# Mutating a minibinder against a FeoA domain-containing protein

The target was a FeoA domain-containing protein from Erysipelotrichaceae.

Target sequence: MNASEMREQQLCEVIRVHMEEADTKRLFYLGIYEGAIIRLIQKAPLQDPYLFYVQGTHLILRKQDAQRIEVKCL

Starting binder: QDLSEAARNLSYFSFKARGLKNGKKVKAFGDYNEKKYDFKSPEEALKYVKDNFDYLKKQLIEDGVSEKEAEKALEEIIKYLEKAIAQ

Here is the predicted structure of the unmutated complex.
């Protein structure tokens, strides 16, 4: 399951980030890494972008990037 | 297409505006065309959407969105911007 498949208000654990090293590092500093807990706050009207709650802040992700974040929902 | 980009960037700005209204930090990952849609306020963004509603709708339809869904998406963006203004 990937983060783009989350339902609004769903809480999930990040299992793996399937991106190039540079992007994976950028996501790490934004709070997205293996074991991180994320919540989907809202999907935009055309399903892109997405608004997540991560590490006490909000994070806007493109659908294409959310699709590369593997999650297990709690 | 520029159309999908327009809808994404308007939604991106509405999320940022909501966060700023509530004093919350909003971070972003990915590319957003902030230069093309460089709104200084939710009022400016709302005016743009209202003034260009038919143009934006036509662009969404050309990108494969039904007319009804295109109207609904633009109306939802307007609603989010209005909430940001009405704080």
């Amino acid at each position: 399951m990937n983060a783009s498949e989350m339902r609004e208000q769903q809480l999930c654990e990040v299992i793996r980030v399937h991106m190039e090293e540079a992007d994976t590092k950028r996501l790490f500093y934004l709070g997205i890494y293996e074991g991180a807990i994320i919540r989907l706050i809202q999907k935009a009207p055309l399903q892109d972008p997405y608004l997540f709650y991560v590490q006490g802040t909000h994070l806007i992700l493109r659908k294409q990037d959310a699709q590369r974040i593997e999650v297990k929902c709690l | 297409q520029d159309l999908s980009e327009a809808a994404r960037n308007l939604s991106y700005f509405s999320f940022k505006a909501r966060g700023l209204k509530n004093g919350k930090k909003v971070k972003a990952f990915g590319d957003y065309n902030e230069k093309k849609y460089d709104f200084k306020s939710p009022e400016e963004a709302l005016k743009y959407v209202k003034d260009n509603f038919d143009y934006l709708k036509k662009q969404l339809i050309e990108d494969g969105v039904s007319e009804k869904e295109a109207e609904k998406a633009l109306e939802e963006i307007i609603k989010y911007l209005e909430k940001a203004i009405a704080q």

All structures and binding effects described here were computed, and none was measured.

## Step 1: Y32F

Y32F probably left the binder holding the target more tightly, and it became the baseline. In a binder loop, Tyr32 had rested against target Pro49 and Arg62. Phe32 kept those contacts and also reached Ile60 and Leu61, suggesting that the ring settled better into this largely nonpolar patch without its hydroxyl.

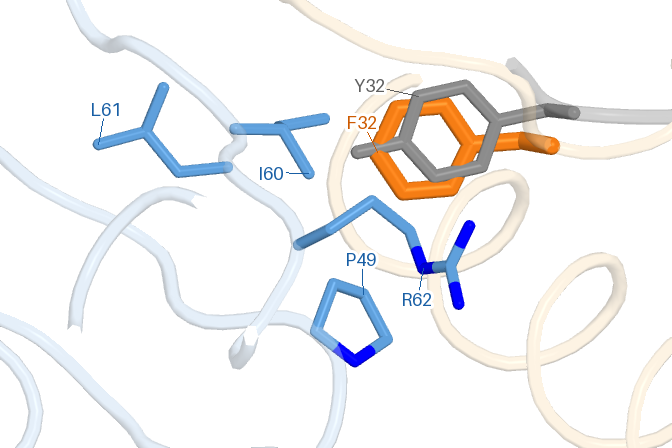
Y32F beside target Pro49, Ile60, Leu61 and Arg62, with the old side chain gray, the new one orange and target residues blue. Each close-up shows one of several predicted models, with close polar atoms joined by dashes; only those that persist from model to model count as bonds in the text.

## Step 2: G19M

Introduced into helix 1, G19M improved the predicted affinity and was kept. Gly19 had made no lasting contact, whereas Met19 lay against target His58, as did binder Val26. The flexible, hydrophobic side chain plausibly filled space that glycine had left empty.

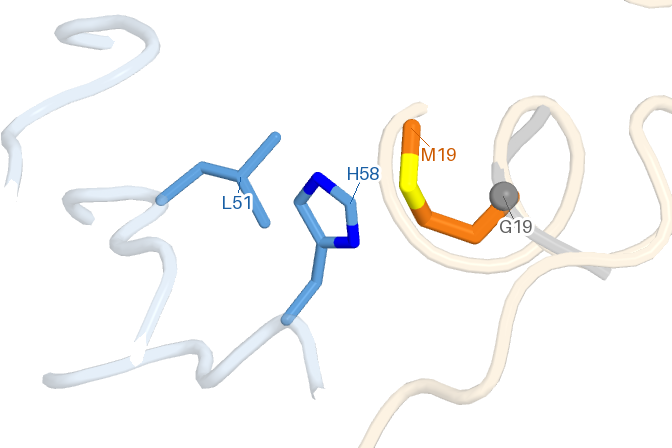
G19M with target Leu51 and His58.

## Step 3: A73Y

The A73Y variant showed greatly reduced binding in the model and was dropped. Like the alanine, Tyr73 in helix 3 touched target Leu46, but binder Leu60 lost that residue and binder Lys24 lost target His58. The ring may have shifted the fit in this particular background.

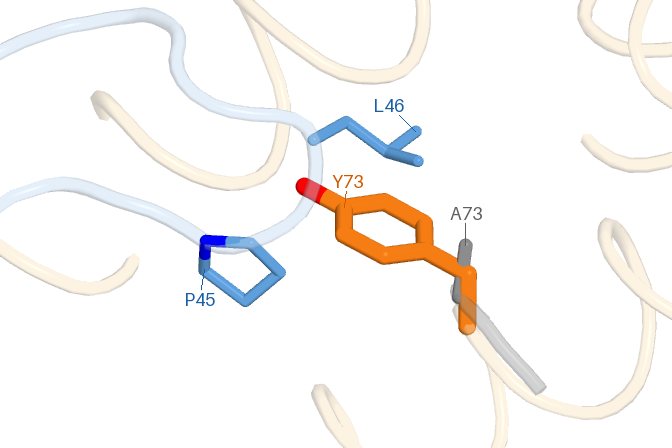
A73Y near target Pro45 and Leu46, with the old binder laid onto the new pose.

## Step 4: K25Y, A73F and I77M

Following K25Y, A73F and I77M, the target was predicted to be bound far worse than by the baseline, which stood. Loop residue Lys25 had shared a backbone hydrogen bond with target His58, which Tyr25 only grazed. In helix 3, Phe73 added target Pro45 to its Leu46 contact, while Met77 gave up the isoleucine's packing against Pro45. No single mutation could be blamed.

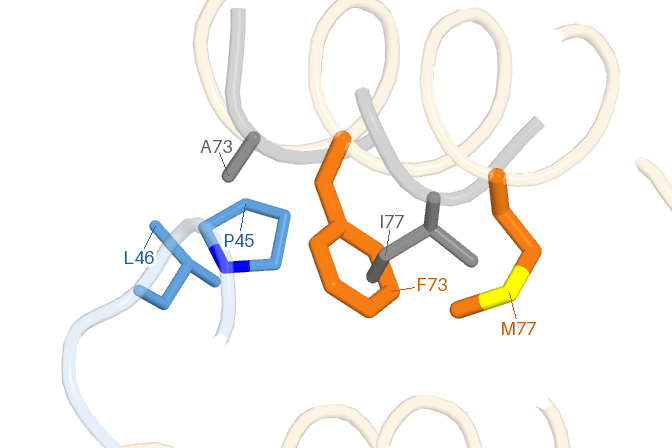
A73F and I77M with target Pro45 and Leu46.

## Step 5: D63E

With D63E present, the binder's computed hold stayed about the same, and the mutation was not adopted. Neither acid engaged the target from this position in helix 2.

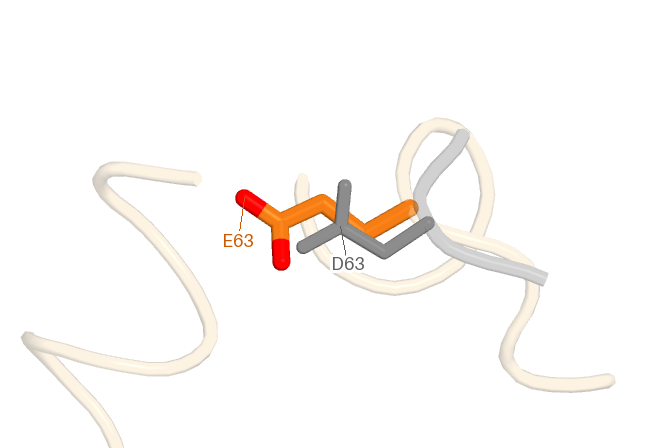
D63E, with no target residue close enough to draw.

## Step 6: I77W

I77W probably left the binder gripping much less tightly, so Ile77 stayed. Trp77 still met target Pro45, but binder Arg8 lost its salt bridge to target Asp48, and binder Arg18 its hydrogen bond to target Gln42. The bulky indole in helix 3 may have disturbed how helix 1 sat on the target.

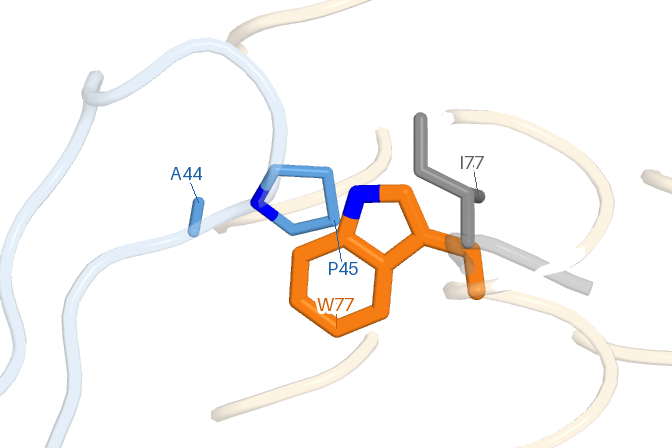
I77W beside target Ala44 and Pro45.

## Step 7: F15L

Placed in helix 1, F15L raised the expected affinity and joined the baseline. Leu15 retained the phenylalanine's contacts with target Gln42, Ala44, Leu51 and Ile60 but gave up Pro49 and Tyr50. Meanwhile binder Leu3 reached target Leu46 and Asp48, and binder Ser11 reached Pro45. The smaller hydrophobe seemed to let the helix settle against that target loop, although binder Lys25 lost its backbone bond to His58.

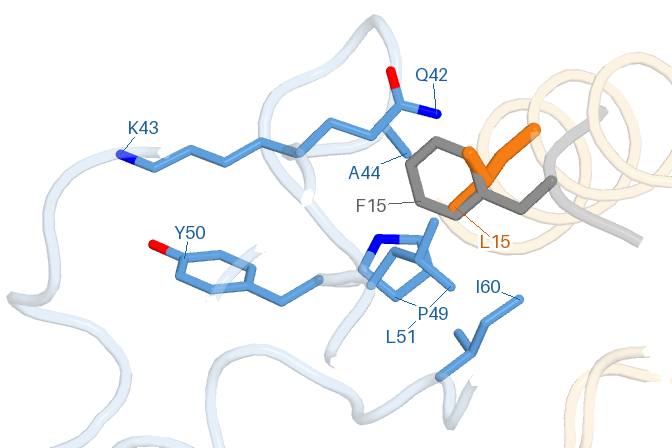
F15L among target Gln42, Lys43, Ala44, Pro49, Tyr50, Leu51 and Ile60.

## Step 8: R18E, A28L and Y80D

The variant with R18E, A28L and Y80D showed sharply reduced predicted binding and was discarded. Glu18, like the arginine by then, only brushed target Gln42, while Leu28 in the binder's strand made firmer contact with target Ile60. Asp80 in helix 3 forfeited the tyrosine's hydrogen bond to Gln42 and its packing against Pro45. That loss was a plausible cause, though it was never tested alone.

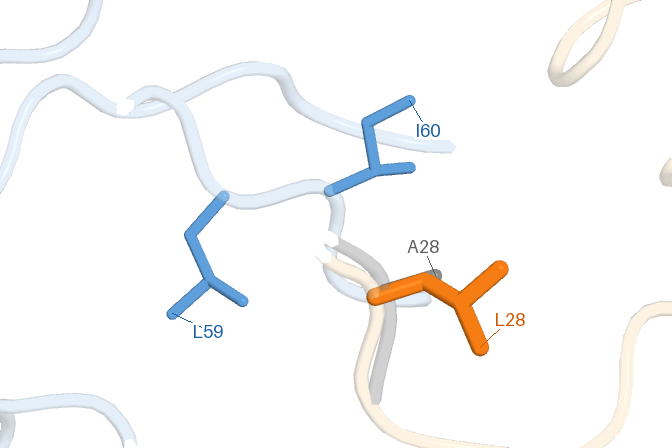
A28L next to target Leu59 and Ile60.

## Step 9: R18Q, A73Y and E76I

After R18Q, A73Y and E76I, the target was modelled as better bound than by the baseline, and all were carried forward. Gln18 hydrogen-bonded to target Gln42, which Arg18 had scarcely reached. In helix 3, Ile76 covered target Pro45 as well as Leu46, offering a nonpolar partner in place of an acid, and Tyr73 lay against Leu46.

The credit could not be divided. Since A73Y alone had been very costly in step 3, its effect apparently depended on the surrounding residues, which now included Leu15 as well.

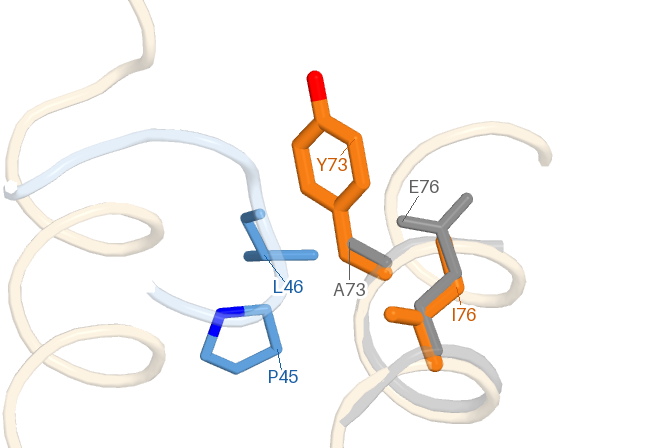
E76I and A73Y with target Pro45 and Leu46.

## Step 10: A6E

With A6E in place, the predicted grip held about steady, and the baseline kept Ala6. This helix 1 position made no persistent target contact, with or without the charge.

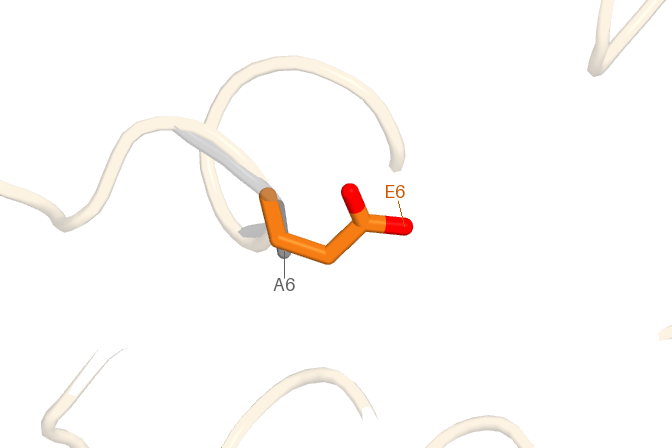
A6E, with no target residue within drawing range.

## Step 11: L56N

L56N probably left binding about as tight as before and was not retained. Neither the leucine nor the polar asparagine in helix 2 had a steady partner on the target.

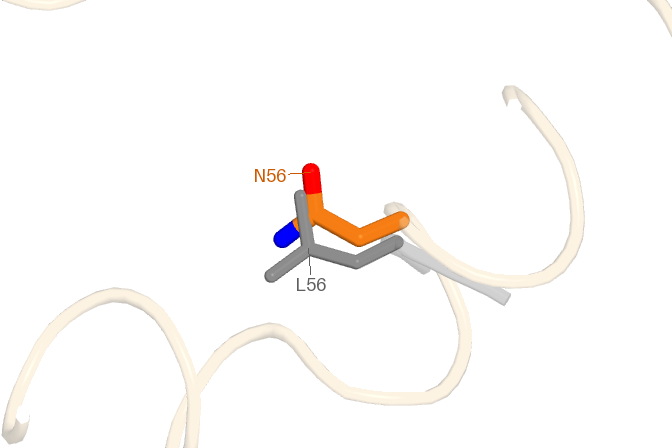
L56N, with no target residue near enough to show.

## Step 12: L15D, K24R and F29Y

Introduced together, L15D, K24R and F29Y severely compromised the computed affinity and were set aside. Asp15 hydrogen-bonded to target Gln42 and still touched Ile60, but lost Ala44 and Leu51. Loop residue Arg24 met target His58 just as the lysine had. In the strand, Tyr29 gained a hydrogen bond to target Asp23 and lost the phenylalanine's contact with target Met19. Placing a charge in the hydrophobic site at position 15 seemed the likeliest cost, but the mutations were not separated.

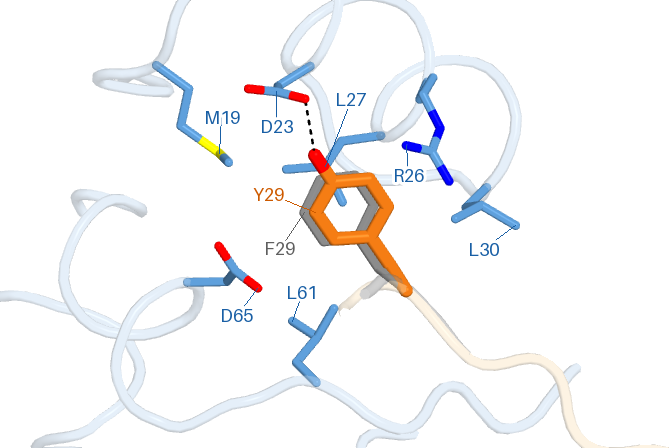
F29Y among target Met19, Asp23, Arg26, Leu27, Leu30, Leu61 and Asp65.

## Step 13: K16L

The K16L variant showed essentially unchanged binding in the prediction, and Lys16 remained. Although it sat next to Leu15 in helix 1, neither side chain made lasting contact with the target.

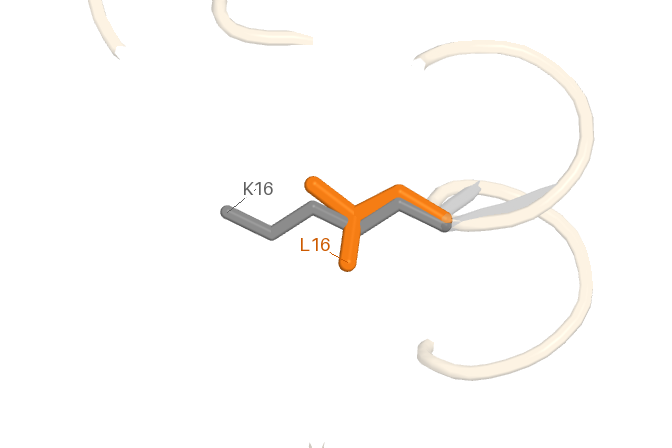
K16L, with no target residue close enough to draw.

## Step 14: S14A

Following S14A, the target was expected to be bound about as well as by the baseline, which was left alone. Serine and alanine both rested on target Pro45 from helix 1, so the hydroxyl appeared dispensable.

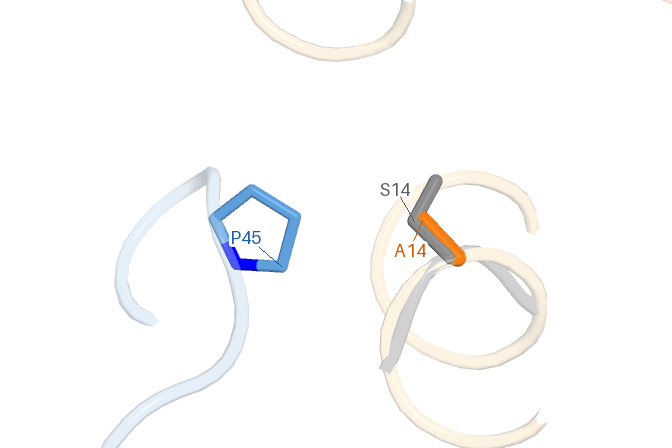
S14A beside target Pro45.

## Step 15: K25H

With K25H present, the modelled hold barely changed, and the mutation was not taken up. Both loop residues only skimmed target His58, presumably leaving the side chain little to contribute.

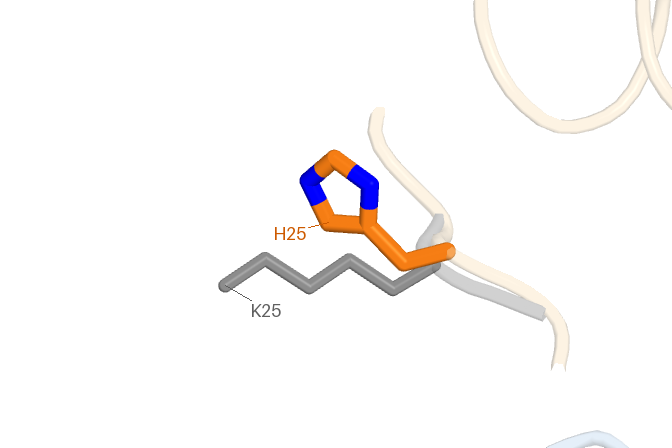
K25H, with no target residue near enough to show.

## Step 16: Y55E

Y55E probably left the binder holding on about as tightly, and Tyr55 was kept. Neither the ring nor the acid engaged the target from helix 2.

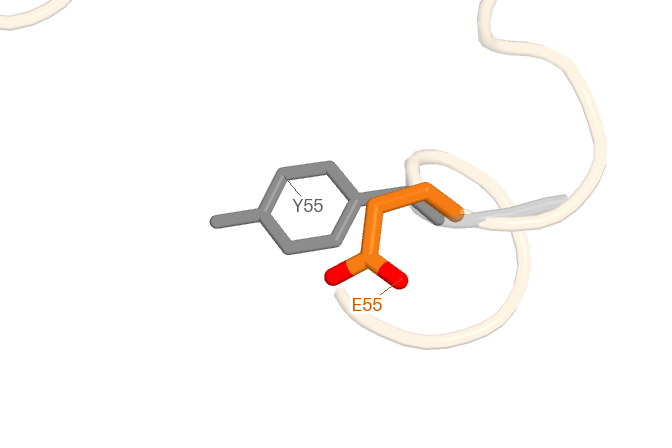
Y55E, with no target residue within drawing range.

## What the target wanted from a binder

The best design came from step 9 and carried F15L, R18Q, G19M, Y32F, A73Y and E76I. It was predicted to bind far better than the starting binder, with a confidently modelled interface.

Final binder: QDLSEAARNLSYFSLKAQMLKNGKKVKAFGDFNEKKYDFKSPEEALKYVKDNFDYLKKQLIEDGVSEKEAEKYLEIIIKYLEKAIAQ

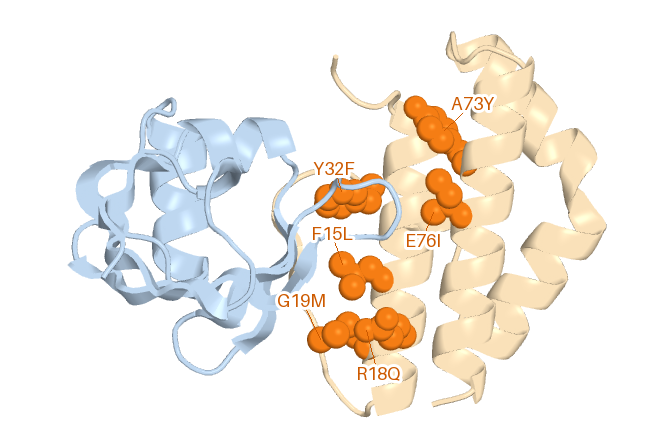
The final complex, with the target pale blue, the binder pale orange and side chains that differ from the start as orange spheres.

The predictions favored hydrophobic side chains over the target's strands and adjoining loops: binder Leu15 against Ala44, Leu51 and Ile60, Met19 against Leu51 and His58, and Phe32 against Pro49 and Ile60. Binder Lys27 and Phe29 paired through their backbones with the target's His58–Ile60 strand, while the Phe29 ring nestled among target Met19, Leu27, Leu30 and Leu61.

Target Pro45 and Leu46 were best covered by binder Ile76, Ile77 and Tyr80, with Tyr73 acceptable only in the later background. Polar partners completed the modelled interface: binder Gln18 and Tyr80 hydrogen-bonded to target Gln42, binder Ser11 to the backbone of Leu46 and Asp48, and binder Arg8 formed a salt bridge with Asp48.

The predictions argued against tryptophan at binder position 77, against A73Y without supporting changes and, less certainly, against aspartate at 15 or 80. Single mutations at positions 6, 14, 16, 25, 55, 56 and 63 made little computed difference.